The target was the UBX domain of UBX domain-containing protein 3 from Schizosaccharomyces pombe. The site lay across several strands and their neighbouring loops, and the binder was an antibody Fv.

Target sequence: ENKPTTRIQVRLSNGGRTVLTVNLSHTLHDIYEAVRAVSPGNFILSVPFPAKTLEDDPSVTVEAASLKNASLVQKSL

Starting design: VH: EVQLVQSGAEVKKPGSSVKVSCKASGGSFSNAVYSWVRQAPGQGLEWMGVIHPLRGYTNYAQKFQGRVTITADESTSTAYMELSSLRSEDTAVYYCARGIDGWPEFASWGQGTLVTVSS VL: NFMLTQPHSVSESPGKTVTISCTRSSGGIDDDPVQWYQQRPGSAPTTVIYENDKRPSGVPDRFSGSIDSSSNSASLTISGLKTEDEADYYCQSYDISSAAIVFGGGTKLTVL

A model of the two together, with the target as the first chain:
């Protein structure tokens, strides 16, 4: 596939880190499921700058959410 | 290990502007958060603003909105803070600080730049 | 916007233990990671605790951090106090609602 990709760095709730390589067309739900696969449980994902909490939303793309090259924090609920 | 080296001390008159530089070495410049923090004599740390060069994001403390401009130059690995309309209460040591892996957890601090505003 | 409140000063004898508090005014202390910085006179700050309770390489294990949801505060604990620990200490967190970096007012530690 010839789809544009980006790397998203995630700080996991256990203190570990992971890097997701995703298509810009992937959704926020895809991001949540990718993080859940590495660090399971009930959590939210946030971008620290600009500060915002991401919805687990299958209708919003990585590109639409301006997550190109983002750093995310996983916070357990 | 990232080192931050700031420009030298400055003496300024009220109503003028100052631009302080902060050159980073030893790590990725663009995928980091750079914050400017000042400290007036005998006072605590006061946050002024932040930039994330790779994401193109800048945010300023409300107190400094309209007077502060924070920029970054990737080609020289240098962040800048410019403060305009200087007053005597702007006399302070100005620090830059860099967040680990782009988070606002400052692992590296510049040596500080004394800016003295006097007539 | 929340504020972080620290005592103005604390003092304790060499070899003893001191705890410096950092109380968050609104929202939960556990919502955003807390950092602690040490600033010796005439020097730039350095990091002694990040992400609530983690120590950077080179920071002695006698420095520890914790948070307490019931008091809505973070704490920096320094055991086995040494005279070189005499410094100003600042807590710091971020206010996600305003995208702002927040520092506590600072605590002067005197080692008697």

All structures and binding outcomes described here were predicted computationally, and none was measured in an assay. Numbering is sequential along each chain, and binder residues are marked VH or VL.

Initially, target Phe49 was surrounded by VH Val50, VH Tyr57, VH Pro104 and VL Ile101. VH Trp103 lay against target Arg11, Arg17, Pro48, Ser71 and Val73, while VH Glu105 and VL Glu51 formed salt bridges with target Arg11.

The first variant combined VH Val50 to Phe, VH Ile100 to Glu and VH Asp101 to Glu. The valine had packed against target Phe49, the isoleucine had no stable contact, and the aspartate had grazed target Gln9, Arg17 and Ser71. With these mutations made, predicted binding was comparable, and the starting sequence remained the working design. VH Phe50 still met target Phe49, VH Glu100 found no partner, and VH Glu101 lay against target Gln9 while hydrogen-bonding through its backbone to target Ser71. The contacts did not explain why these additions brought no benefit.

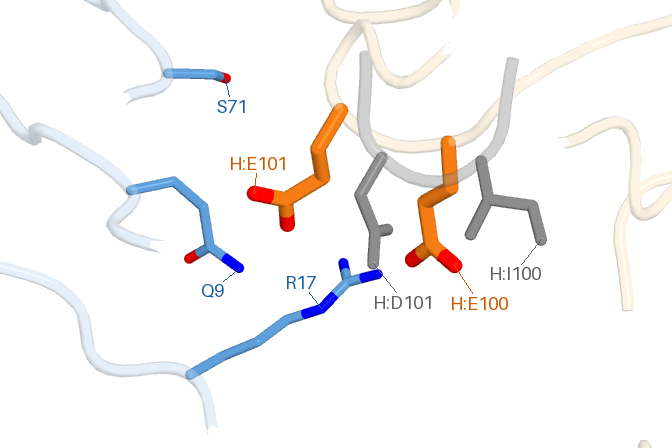
VH Asp101 to Glu and VH Ile100 to Glu, with old side chains in gray, new ones in orange, and target Gln9, Arg17 and Ser71 in blue. The close-ups each come from a single predicted structure, whose polar contacts are dashed; the discussion ignores those that don't recur across predictions.

The second variant paired VH Glu105 to Trp with VL Asp31 to Tyr. The glutamate had bridged to target Arg11, whereas the aspartate had no lasting contact. Against the working design, predicted binding was about equivalent, and neither mutation was kept. The complex could not be modelled with confidence, so no structural reason could be given.

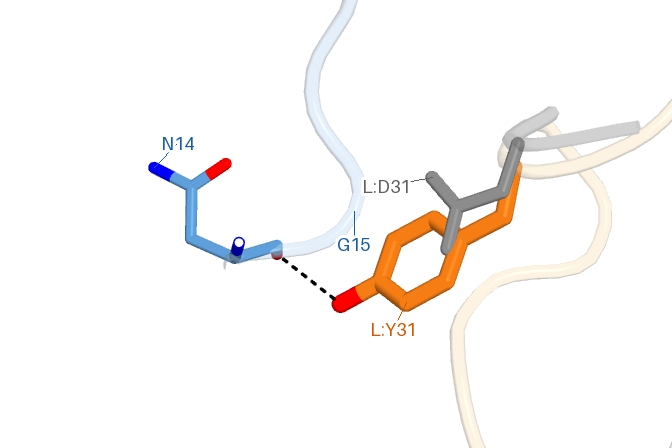
VL Asp31 to Tyr with target Asn14 and Gly15, the old binder superimposed on the new pose.

Next came VH Arg55 to Lys and VL Ile96 to Phe. The arginine had hydrogen-bonded to the backbone of target Phe49, Ser66 and Lys68 and rested on Ala70; the isoleucine had only brushed target Ala51. Incorporating both was predicted to boost affinity, and this became the working design. VL Phe96 packed against target Ser46, Ala51 and Lys52, while VH Lys55 retained only the bond to target Phe49. Elsewhere, VH Val33 reached target Phe49 and VH Asp101 hydrogen-bonded to target Gln9. The aromatic ring may have covered surface that isoleucine could not, although neither mutation was tested alone.

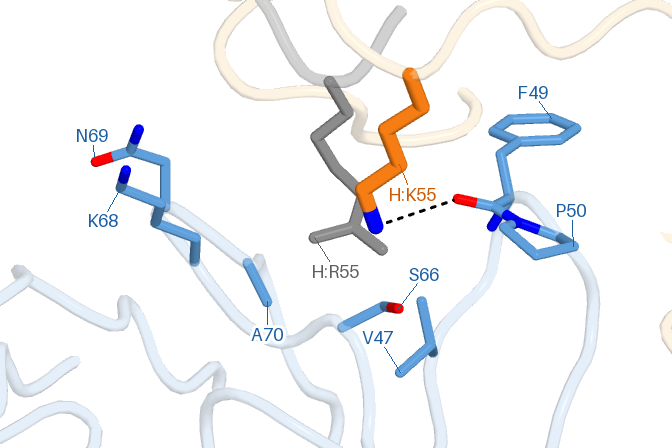
VH Arg55 to Lys with target Phe49, Ser66, Lys68 and Ala70.

The fourth variant carried VH Lys55 to Trp, VH Pro104 to Met and VL Phe96 to Tyr. The lysine and phenylalanine had the contacts just described, and the proline had sat against target Pro48 and Phe49. The computed verdict was greatly worsened binding, and the variant was discarded. No reliable pose emerged. Losing the rigid proline may have loosened CDR-H3, but added bulk at the other positions could also have contributed.

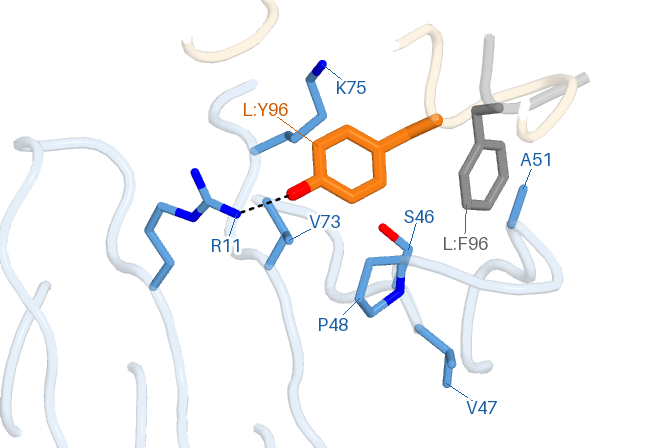
VL Phe96 to Tyr with target Ser46, Pro48, Ala51 and Lys75.

The fifth introduced VH Asn31 to His and VL Asp31 to Trp. The asparagine had no persistent contact, and the aspartate had scarcely reached target Lys75. With the working design as the baseline, the pair sharply lowered predicted affinity and was dropped. The binder's placement was uncertain, and the sparse original contacts did not account for so large a loss.

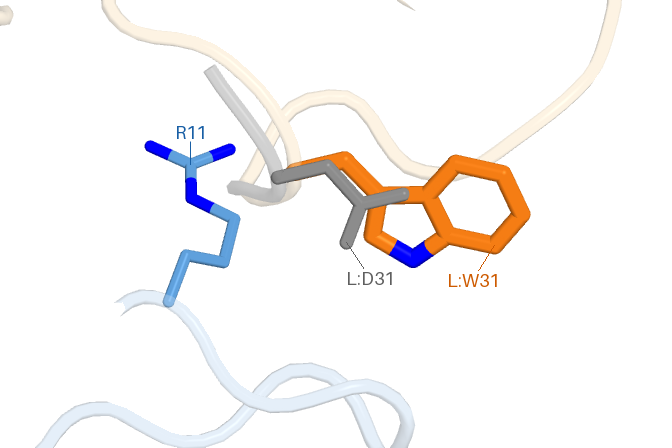
VL Asp31 to Trp with target Arg11, the old binder superimposed on the new pose.

VH Glu105 to Trp was then combined with VL Pro33 to Gln. The glutamate by now bridged to target Arg11 and Arg17, and the proline lightly touched the former. In the prediction, these mutations seemed to diminish affinity, and they were not retained. VL Gln33 hydrogen-bonded to target Arg11, but VH Trp105 had no stable partner. The binder shifted, gaining contacts around target Phe49 and Pro50 while VH Tyr57 left target Phe49 and VH Asp101 left target Gln9. Removing a negative charge beside the arginines was a plausible cost, though the same mutation had been tolerated in the second variant, so any penalty depended on context.

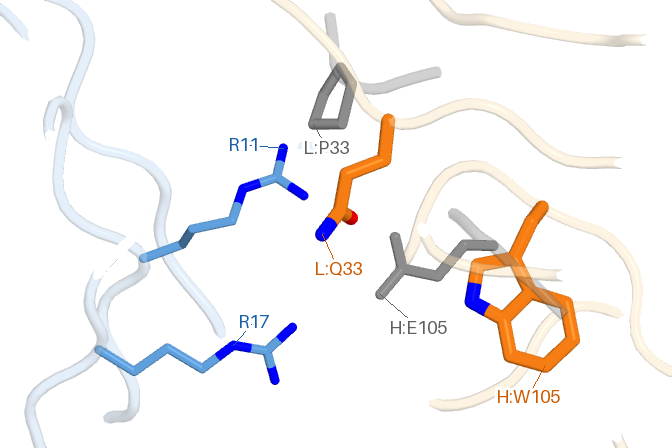
VL Pro33 to Gln and VH Glu105 to Trp with target Arg11 and Arg17.

The seventh variant comprised VH His52 to Phe and VL Ala99 to Glu. Both old residues had grazed target Phe49, and the alanine also target Ala51. With these changes made, binding was expected to be slightly better, and both were carried forward. VH Phe52 remained marginal, whereas VL Glu99 lay along target Pro50 and Ala51 and hydrogen-bonded to the latter's backbone. VH Trp103 also regained packing against target Arg17. The glutamate's longer reach may have helped, but its effect was not isolated.

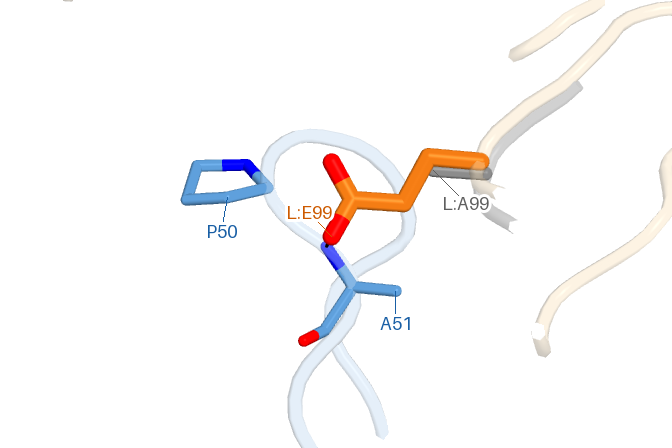
VL Ala99 to Glu with target Pro50 and Ala51.

The eighth contained VH Gly102 to Ile, VL Tyr94 to Leu and VL Glu99 to Asn. The glycine had skimmed target Pro48, Phe49 and Ser71. The tyrosine had packed against target Pro48 and Phe49 and bonded to the Pro48 backbone, and the glutamate had engaged target Pro50 and Ala51. Relative to the working design, predicted binding was far weaker, and the set was rejected. No dependable structure was obtained. Crowding at the glycine site or loss of the hydrogen bonds to the target loop could have been responsible.

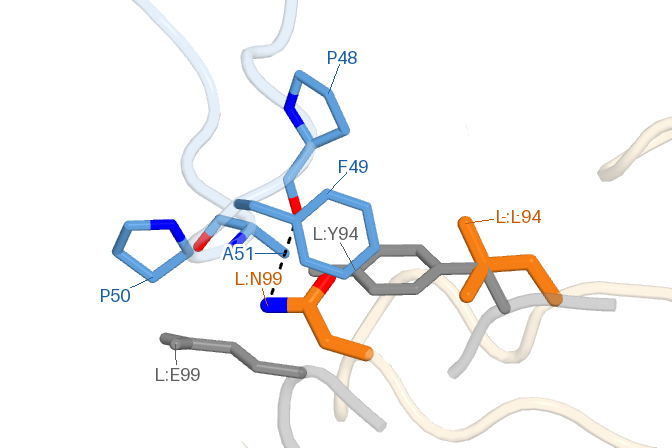
VL Glu99 to Asn and VL Tyr94 to Leu with target Pro48, Phe49, Pro50 and Ala51.

VH Gly102 to Thr, VH Pro104 to Val and VL Glu51 to Asp followed. The glycine and proline had bordered target Pro48 and Phe49, and the glutamate had leaned on target Arg11 and bridged to Arg17. Incorporating these was predicted to reduce affinity severely, so the working design stood. The new contacts could not be assigned. Beta-branched residues may have distorted CDR-H3, and the shorter acid may have fallen short of its partner.

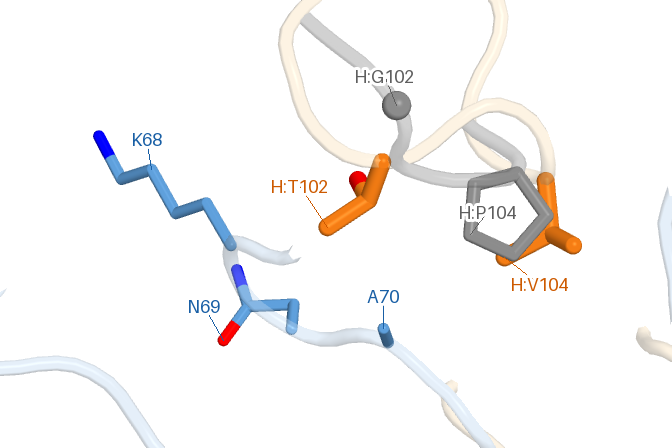
VH Gly102 to Thr and VH Pro104 to Val with target Lys68, Asn69 and Ala70, the old binder superimposed on the new pose.

The tenth variant joined VH Val50 to Met, VH Gly102 to Thr and VH Pro104 to Tyr. All three old residues had touched target Phe49, the glycine only faintly. The verdict on predicted binding was much worse, and none was adopted. The pose was again unresolved, but the space around target Phe49 may have been too tight for three larger side chains.

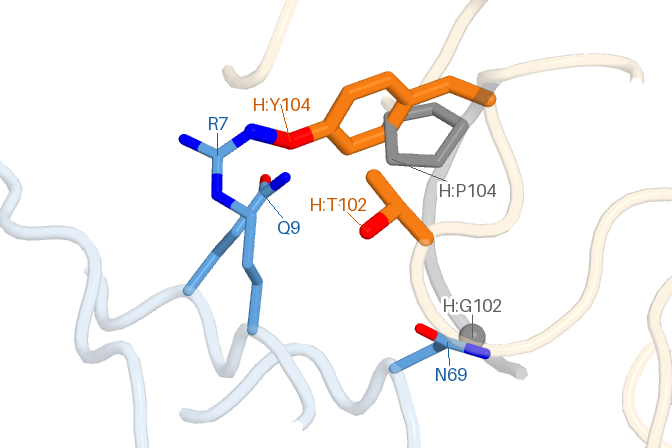
VH Pro104 to Tyr and VH Gly102 to Thr with target Arg7, Gln9 and Asn69, the old binder superimposed on the new pose.

The eleventh paired VH Pro104 to Leu with the framework mutation VL Tyr50 to Asp. The proline had contacted target Pro48 and Phe49, and the tyrosine had just reached target Arg17. Taking the working design as the baseline, the pair lowered modelled affinity and was set aside. VH Leu104 kept target Phe49 but lost Pro48. Although CDR-H2 gained contacts on that loop, VL Asp32 lost its salt bridge to target Lys75, VL Lys54 its bond to the target Gly15 backbone, and VL Tyr94 its packing on target Phe49. Either mutation may therefore have disturbed the seating of VL.

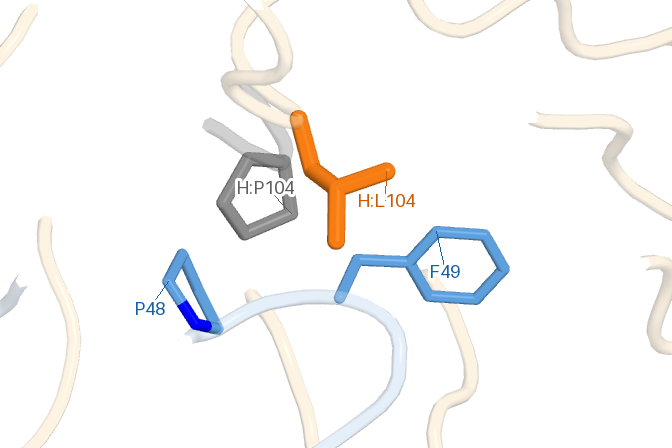
VH Pro104 to Leu with target Pro48 and Phe49.

The twelfth carried VH Phe52 to His, VH Lys55 to Met and VH Trp103 to His. The phenylalanine had brushed target Phe49, the lysine now bonded to the target Ser66 backbone, and the tryptophan covered target Arg11, Arg17, Ser71 and Val73. Together they seemed to diminish predicted affinity greatly and were not kept. No trustworthy pose was found. Histidine may have been too small and polar for the surface formed by the target's valine and arginine stems, and a methionine side chain could not donate the lysine's hydrogen bond.

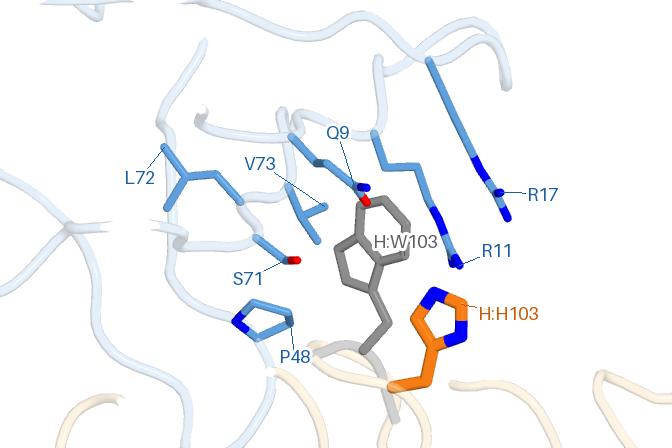
VH Trp103 to His with target Arg11, Arg17, Ser71 and Val73.

The thirteenth combined VH Gly102 to Ser, VH Trp103 to Phe and VL Asp32 to Glu. The glycine had lain near target Pro48, Phe49 and Ser71, the tryptophan had covered the strands, and the aspartate had paired with target Lys75. With these mutations made, binding was predicted to be better, and the variant became the working design. VH Ser102 hydrogen-bonded to target Ser71 through both backbone and side chain, VH Phe103 preserved the tryptophan's contacts, and VL Glu32 bridged target Arg11 and Lys75. VH Asn31 gained a bond to the target Asn69 backbone, while VH Asp101 lost its bond to target Gln9. Serine may have fitted where threonine and isoleucine were too bulky, and the longer acid probably reached further, but their contributions were not separated.

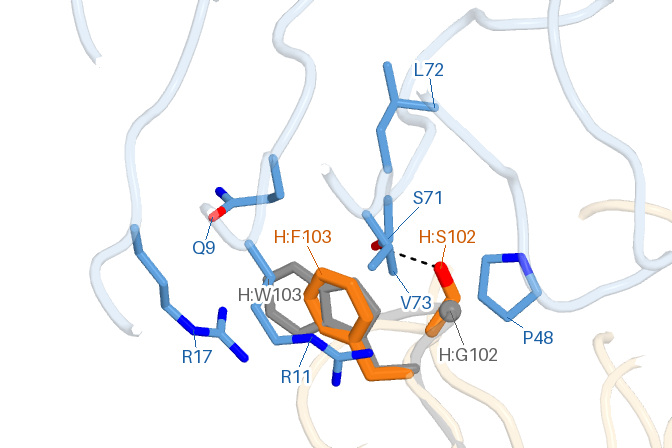
VH Trp103 to Phe and VH Gly102 to Ser with target Arg11, Arg17, Ser71 and Val73.

The fourteenth introduced VH Phe52 to Ser, VH Lys55 to Tyr and VH Asp101 to Glu. The old residues had, respectively, grazed target Phe49, bonded to the target Ser66 backbone and bridged to target Arg17. Against the working design, computed binding was roughly equivalent, and nothing was carried forward. VH Ser52 stayed peripheral, VH Tyr55 packed against target Val47, Phe49, Pro50 and Ser66, and VH Glu101 kept the bridge while adding a bond to target Gln9. These gains may have been offset by loss of the bonds from VH Ser102 to target Ser71 and from VH Asn31 to target Asn69.

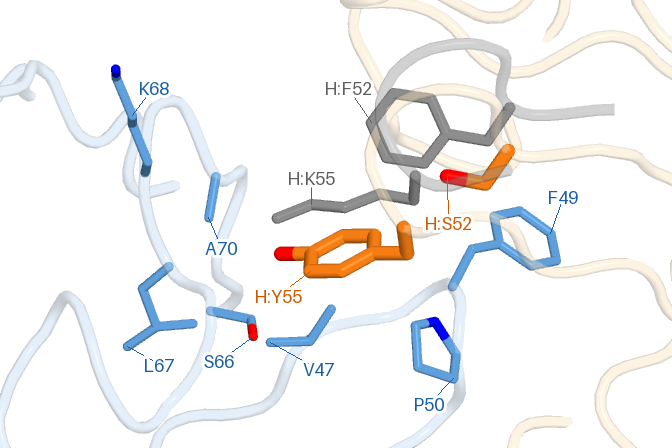
VH Lys55 to Tyr and VH Phe52 to Ser with target Val47, Phe49, Pro50 and Ser66.

The best design overall was the thirteenth variant: VH: EVQLVQSGAEVKKPGSSVKVSCKASGGSFSNAVYSWVRQAPGQGLEWMGVIFPLKGYTNYAQKFQGRVTITADESTSTAYMELSSLRSEDTAVYYCARGIDSFPEFASWGQGTLVTVSS VL: NFMLTQPHSVSESPGKTVTISCTRSSGGIDDEPVQWYQQRPGSAPTTVIYENDKRPSGVPDRFSGSIDSSSNSASLTISGLKTEDEADYYCQSYDFSSEAIVFGGGTKLTVL

It differed from the start by VH Phe52, Lys55, Ser102 and Phe103 and by VL Glu32, Phe96 and Glu99. Its predicted binding was far better than that of the starting design, with moderate confidence in the modelled interface.

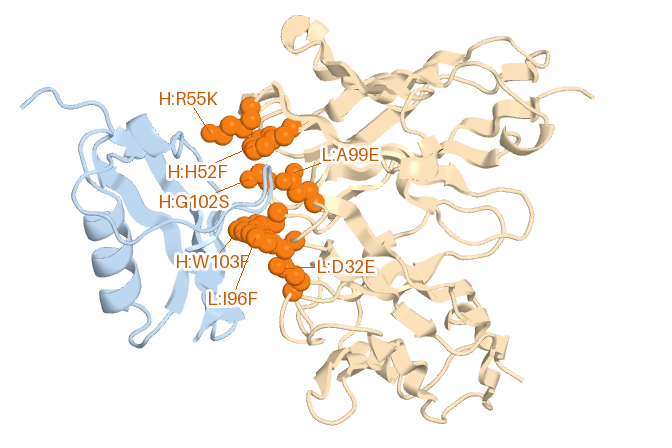
The final complex, with the target in pale blue, the binder in pale orange and side chains that differ from the start as orange spheres.

Overall, the predictions favored enclosing target Pro48, Phe49 and Pro50 with compact hydrophobic and aromatic residues (VH Val33, Val50, Tyr57 and Pro104, and VL Tyr94), extended toward target Ala51 by VL Phe96 and Glu99. On the strands, they favored a hydrophobic aromatic ring at VH 103, a small hydrogen-bonding residue at VH 102 opposite target Ser71, and acids at VH 101, VH 105, VL 32 and VL 51 facing target Arg11, Arg17 and Lys75. They disfavored every variant that replaced VH Pro104, put a beta-branched residue at VH 102 or placed histidine at VH 103, as well as the pairing of VH His31 with VL Trp31. Because mutations were always made in groups, these preferences remained inferences, and added contacts alone did not ensure better predicted binding.